Client: The target is a bacterial GGDEF domain-containing protein.

Target sequence: MPMKGGAGVKKLESKFQGSMEAGFGRILNRDLFLFLLDLEVKRAQRYQNFLCLMLLKIKQLSKDHNGEGLETCNRILSNLLMEEMRESDIIGSLELNKLVVLLPYADVKAGDHVKSRFGDALKYYEFKNRGFEITIDQVCFPVHGTNTMDLIKKALEAEST

Starting minibinder: MIYAENFINMSREEKIEFAKLFFEEIEQRAELYKRINGDGDPFSEEELKEIREFAELIERELSQ

Consultant: All structures and binding effects discussed here are computed predictions, not measurements.

Client: What happens with Phe23Val, Tyr33Trp, Glu47Ser and Phe54Met together?

Consultant: Binder Phe23 has no steady contact. Tyr33 hydrogen-bonds to target Glu40, Glu47 forms salt bridges with target Arg43 and Arg46, and Phe54 rests against target Phe35. The result is a large predicted loss, with no reliable placement. Removing the acid beside those arginines may contribute.

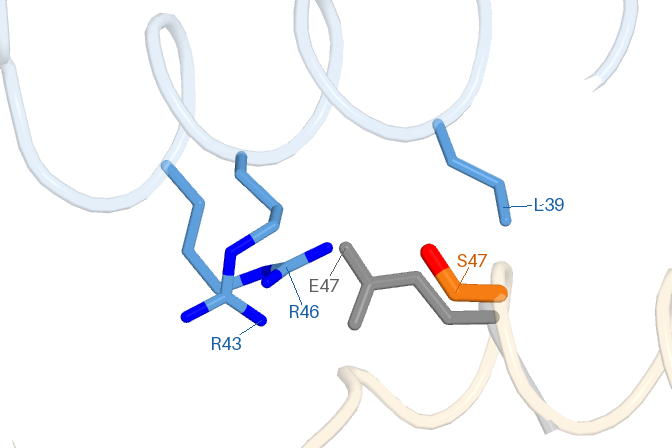
Glu47Ser overlaid on the earlier pose near target Leu39, Arg43 and Arg46, with the old side chain gray, the new orange and target residues blue. Here and below, any dashes link polar atoms that lie close in one sampled model; the discussion ignores those that don't recur across predictions.

Client: And Arg52Gln, in the binder's second helix?

Consultant: Arg52 makes no lasting target contact. Predicted binding is essentially unchanged. Glutamine makes none either, so the charge here seems dispensable.

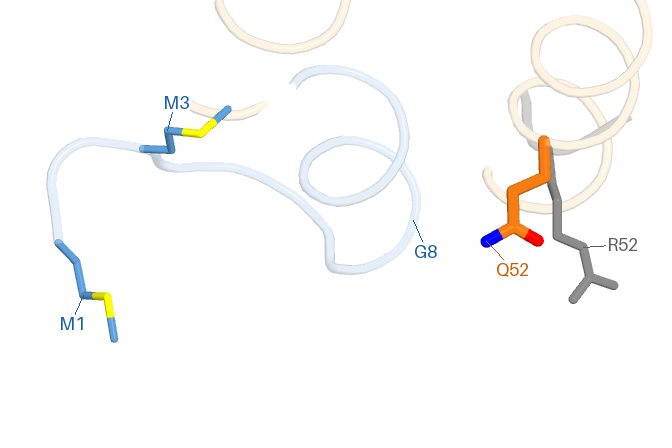
Arg52Gln with target Met1, Met3 and Gly8.

Client: What about Tyr3His, Phe23Val, Glu24Arg and Arg29Val?

Consultant: Binder Tyr3 lies against target Asp31, Leu34 and Phe35, and Glu24 pairs with target Arg26. Binder Arg29 pairs with target Glu40, hydrogen-bonds to the Ser88 backbone and touches Ile90. This design is expected to be a much weaker binder, and its position is uncertain. Losing both salt bridges is a plausible cause.

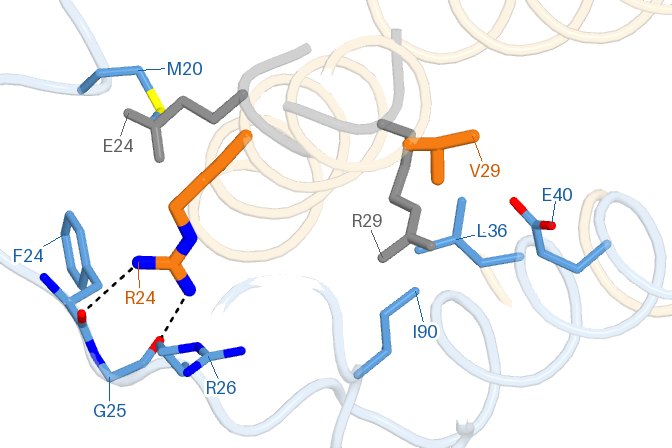
Arg29Val and Glu24Arg near target Arg26, Glu40 and Ile90.

Client: Suppose we combine Glu24His, Glu50Arg, Phe54His and Glu59Val.

Consultant: Besides changing the partners of target Arg26 and Phe35, this replaces Glu50, which pairs with target Lys42 but sits near Asp38. Binder Glu59 has no steady partner. A large loss is predicted, without a dependable pose. Arginine might repel Lys42, and histidine offers Phe35 a more polar ring.

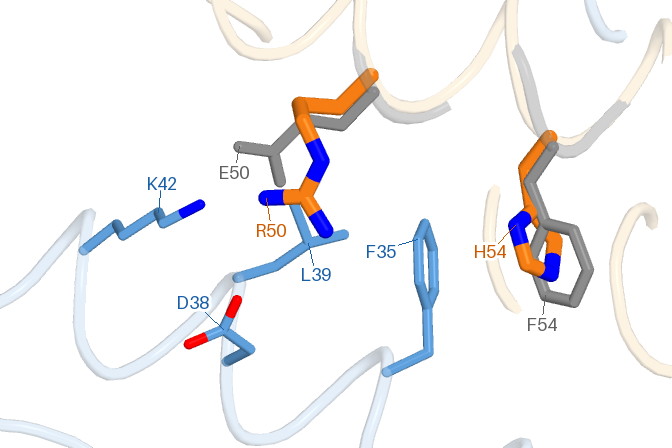
Glu50Arg and Phe54His overlaid on the earlier pose near target Phe35, Asp38 and Lys42.

Client: How do Leu21Glu, Glu24Asp, Leu32Glu and Glu59Arg fare?

Consultant: Binder Leu21 and Glu24 meet target Arg26, while binder Leu32 touches target Ser88. Expect a far weaker binder, with no trustworthy placement. Charging two nonpolar contacts may be costly, since acids resist losing their surrounding water.

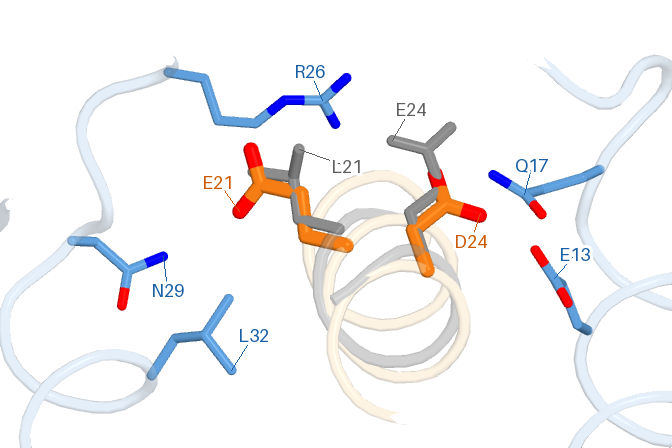
Glu24Asp and Leu21Glu overlaid on the earlier pose near target Arg26, Asn29 and Leu32.

Client: And Phe23Tyr alone?

Consultant: Phe23, in the binder's first helix, does not consistently reach the target. There is no appreciable predicted change. The added hydroxyl finds no steady partner there.

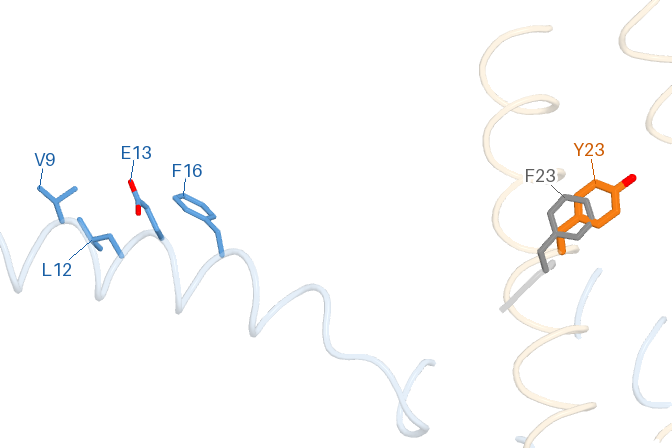
Phe23Tyr with target Val9, Leu12, Glu13 and Phe16.

Client: What does Asn6Ser do?

Consultant: Asn6, in the binder's opening loop, touches and hydrogen-bonds to target Asp31. Predicted binding stays about level. Serine keeps a hydrogen bond, and the backbones of binder residues 6 and 7 also engage Asp31, so either polar side chain seems adequate. The starting sequence remains the best design so far.

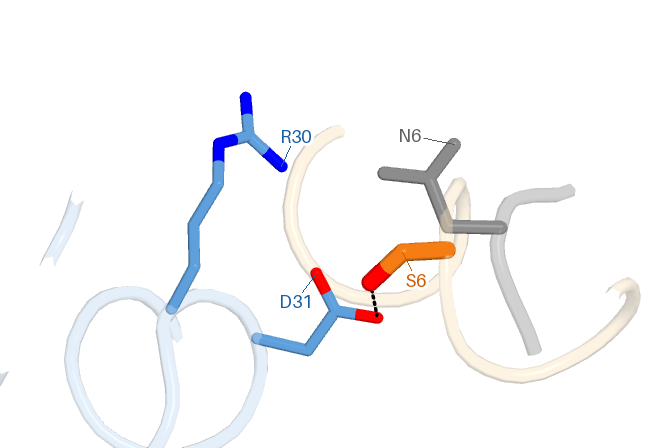
Asn6Ser beside target Arg30 and Asp31.

Client: What about Tyr3Phe?

Consultant: This removes the hydroxyl from the binder ring beside target Asp31, Leu34 and Phe35. It brings a predicted gain and becomes the best design so far. Phe3 contacts target Leu34, Asp38 and Met149. Binder Asn6 gives up its earlier contacts with Asp31, which instead hydrogen-bonds to the backbone of binder residues 5 to 7. The less polar ring may let the loop settle more favorably.

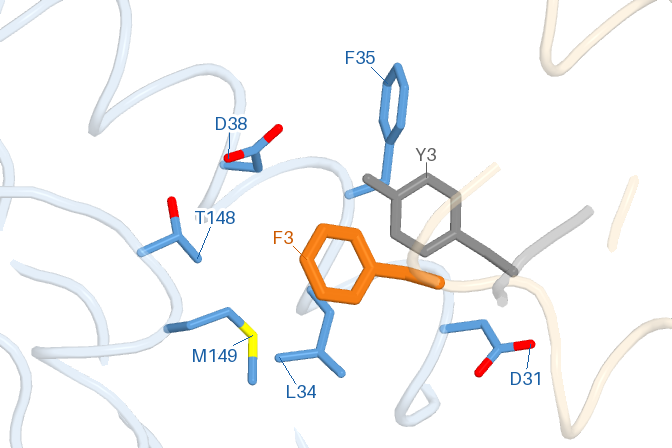
Tyr3Phe among target Asp31, Leu34, Phe35, Asp38 and Met149.

Client: On that background, what about Ile2Lys, Asn6Asp, Leu32Ile and Phe54Tyr?

Consultant: Binder Ile2 has no steady contact; residues 6, 32 and 54 meet target Asp31, Ser88 and Phe35, respectively. This is expected to be a stronger binder, and all four substitutions carry forward. Asp6 adds a salt bridge to target Arg30, despite lying near the negative Asp31. Ile32 reaches target Glu87 as well as Ser88, Tyr54 stays against Phe35, and Lys2 remains unengaged. Binder Phe3 trades Met149 for Phe35. The new salt bridge may help, but no substitution can be credited alone.

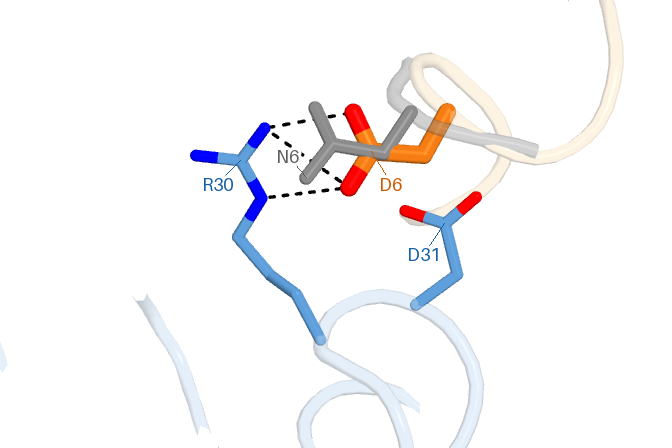
Asn6Asp beside target Arg30 and Asp31.

Client: How about Leu21Glu, Glu24Arg, Ile26Thr and Glu50Gly?

Consultant: Binder Leu21 now nestles against target Arg26, Leu28 and Leu32, and Ile26 grazes target Phe35 and Leu36. The glutamates pair with target Arg26 and Lys42. The predicted loss is large, and the binder cannot be placed reliably. Removing salt bridges and nonpolar surface could both matter, and glycine tends to loosen helices.

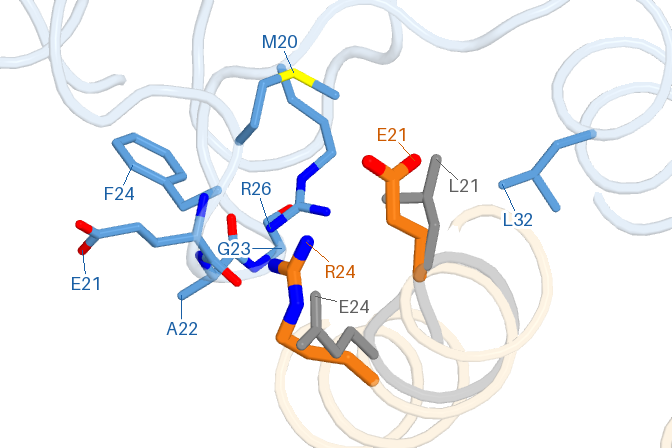
Glu24Arg and Leu21Glu overlaid on the earlier pose near target Phe24, Arg26 and Leu32.

Client: What does Glu5Lys do?

Consultant: Binder Glu5 hydrogen-bonds to target Asp31 through its backbone. The charge reversal leaves predicted binding much the same. Lysine preserves that bond, probably explaining the tolerance, although binder Glu47 loses contact with target Arg46.

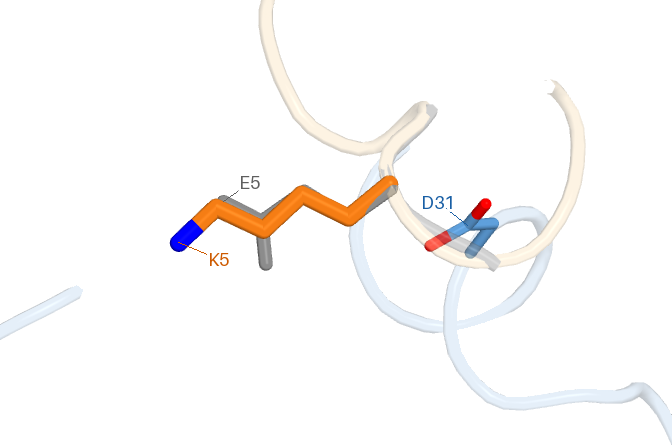
Glu5Lys beside target Asp31, with the old binder overlaid on the new pose.

Client: And Arg29Glu?

Consultant: Binder Arg29 links target Glu40, Ser88 and Ile90. This substitution alone gives a large predicted loss and no credible pose. Glutamate would face another acid at Glu40 and cannot donate arginine's hydrogen bond to the Ser88 backbone, which likely explains the sensitivity.

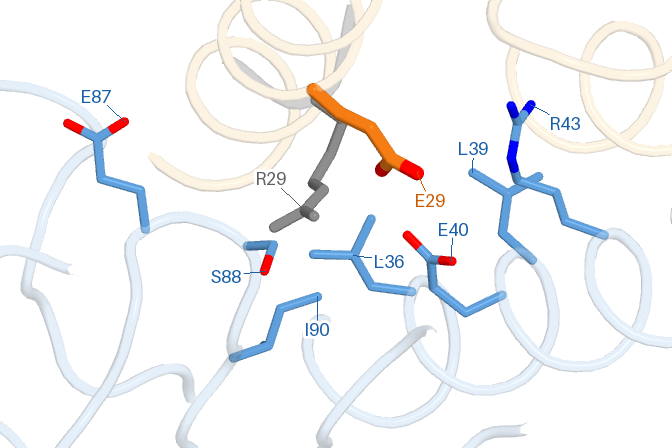
Arg29Glu overlaid on the earlier pose near target Glu40, Ser88 and Ile90.

Client: What follows from Asp6Glu, Glu24Tyr, Ile36Val and Tyr54Val?

Consultant: The original residues meet target Arg30, Arg26, Tyr105 and Phe35, respectively. A much weaker binder is expected. The pose shifts: Glu6 loses the Arg30 salt bridge but stays near Asp31, and Tyr24 lies against target Met20, Gly23 and Phe24. Both valines keep their partners, while binder Phe3 leaves target Leu34 and Asp38. Disruption of the opening loop may outweigh binder Glu17's new pairing with Arg26.

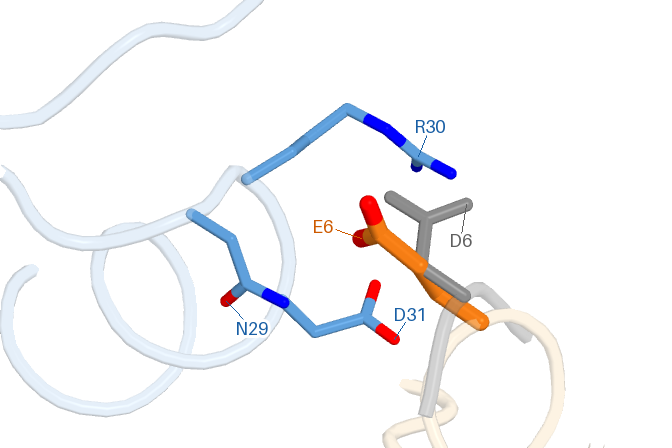
Asp6Glu near target Asn29, Arg30 and Asp31, with the old binder overlaid on the new pose.

Client: And Phe3Met, Leu21Glu, Glu24Tyr and Ile51Phe?

Consultant: Binder Phe3 contacts target Leu34, Phe35 and Asp38; Ile51 also touches Phe35. Leu21 and Glu24 sit by target Arg26. The combination produces a large predicted loss. In a shifted pose, binder Met3 retains only Phe35, Glu21 merely brushes the target, and Tyr24 meets target Met20 and Phe24. Binder Tyr33 loses its bond to target Glu40. Phe51 gains contacts, including target Leu39, but apparently cannot compensate.

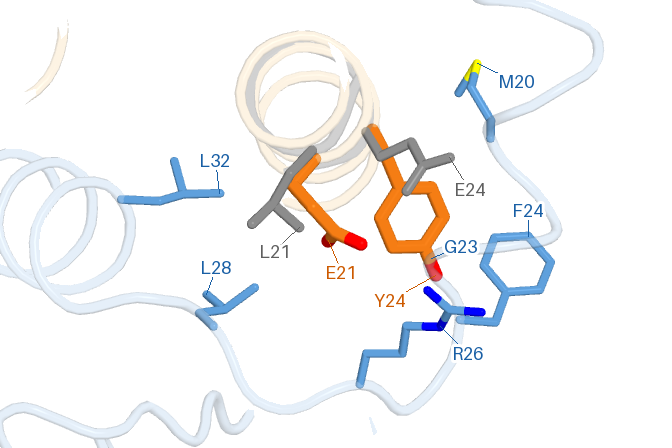
Leu21Glu and Glu24Tyr near target Met20, Phe24, Arg26 and Leu28, with the old binder overlaid on the new pose.

Client: What about Ala4Lys, Asp6Glu, Glu24Met and Glu25Lys?

Consultant: Binder Ala4 skims target Asp31, and Asp6 pairs with Arg30. Both binder glutamates pair with target Arg26, with Glu25 also touching Leu28 and Leu36. This design is expected to be a weaker binder. Lys4 still only skims Asp31 and Lys25 keeps the leucine contacts, but these salt bridges to Arg26 and Arg30 disappear, a likely cause.

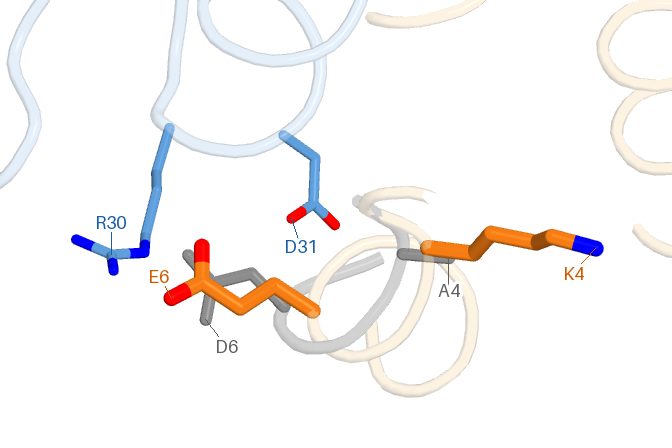
Asp6Glu and Ala4Lys beside target Arg30 and Asp31.

Client: And Ile36Val by itself?

Consultant: Binder Ile36 rests against target Tyr105. Predicted binding hardly moves. Valine preserves the contact, suggesting that the earlier loss involving this substitution arose from its companions or their combination.

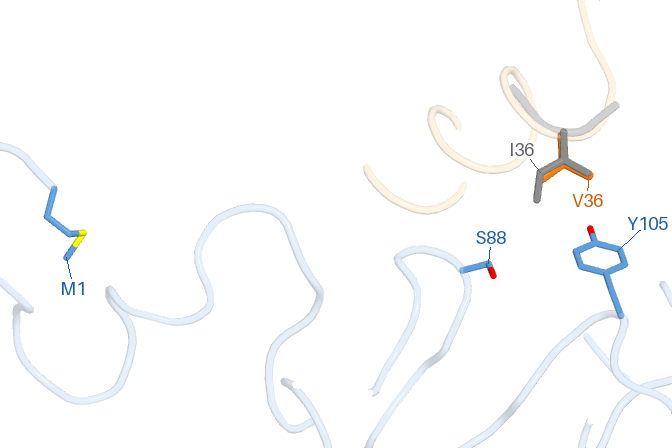
Ile36Val with target Met1, Ser88 and Tyr105.

Client: Which design is best overall?

Consultant: The one carrying Ile2Lys, Tyr3Phe, Asn6Asp, Leu32Ile and Phe54Tyr, with a large predicted gain over the start and a confidently modelled interface.

Its sequence: MKFAEDFINMSREEKIEFAKLFFEEIEQRAEIYKRINGDGDPFSEEELKEIREYAELIERELSQ

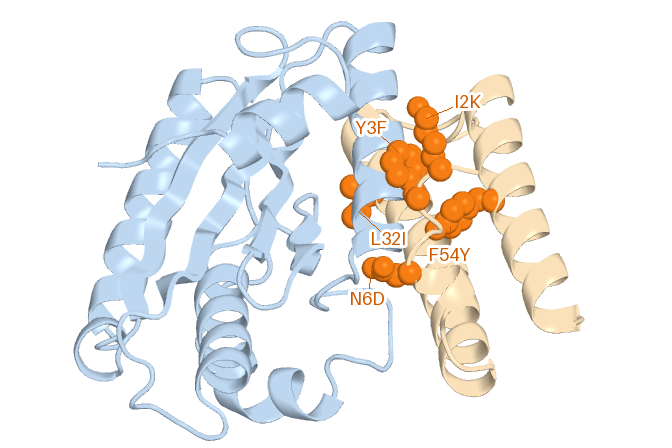
The final complex, with the target pale blue, the binder pale orange and side chains differing from the start as orange spheres.

Client: What does this target want from a binder?

Consultant: The predictions favor a nonpolar core ringed by matched charges. Binder Phe3, Phe18, Leu21, Phe22, Ile51 and Tyr54 cover the patch around target Leu28, Leu32, Leu34 and Phe35. The clearest single-substitution evidence supports phenylalanine over tyrosine at binder position 3, and arginine over glutamate at 29, facing target Glu40.

The favored design also places binder Asp6 by target Arg30, Glu24 and Glu25 by Arg26, Glu47 by Arg43 and Arg46, and Glu50 by Lys42. Binder Tyr33 bonds to target Glu40, Arg35 pairs with Glu87, and the opening loop's backbone holds Asp31. Branched nonpolar side chains suit binder positions 32 and 36.

Above all, the predictions argue against an acid at binder position 29. They also disfavor glutamate at 6 or 21 and replacing Glu24, although those substitutions appear only in combinations.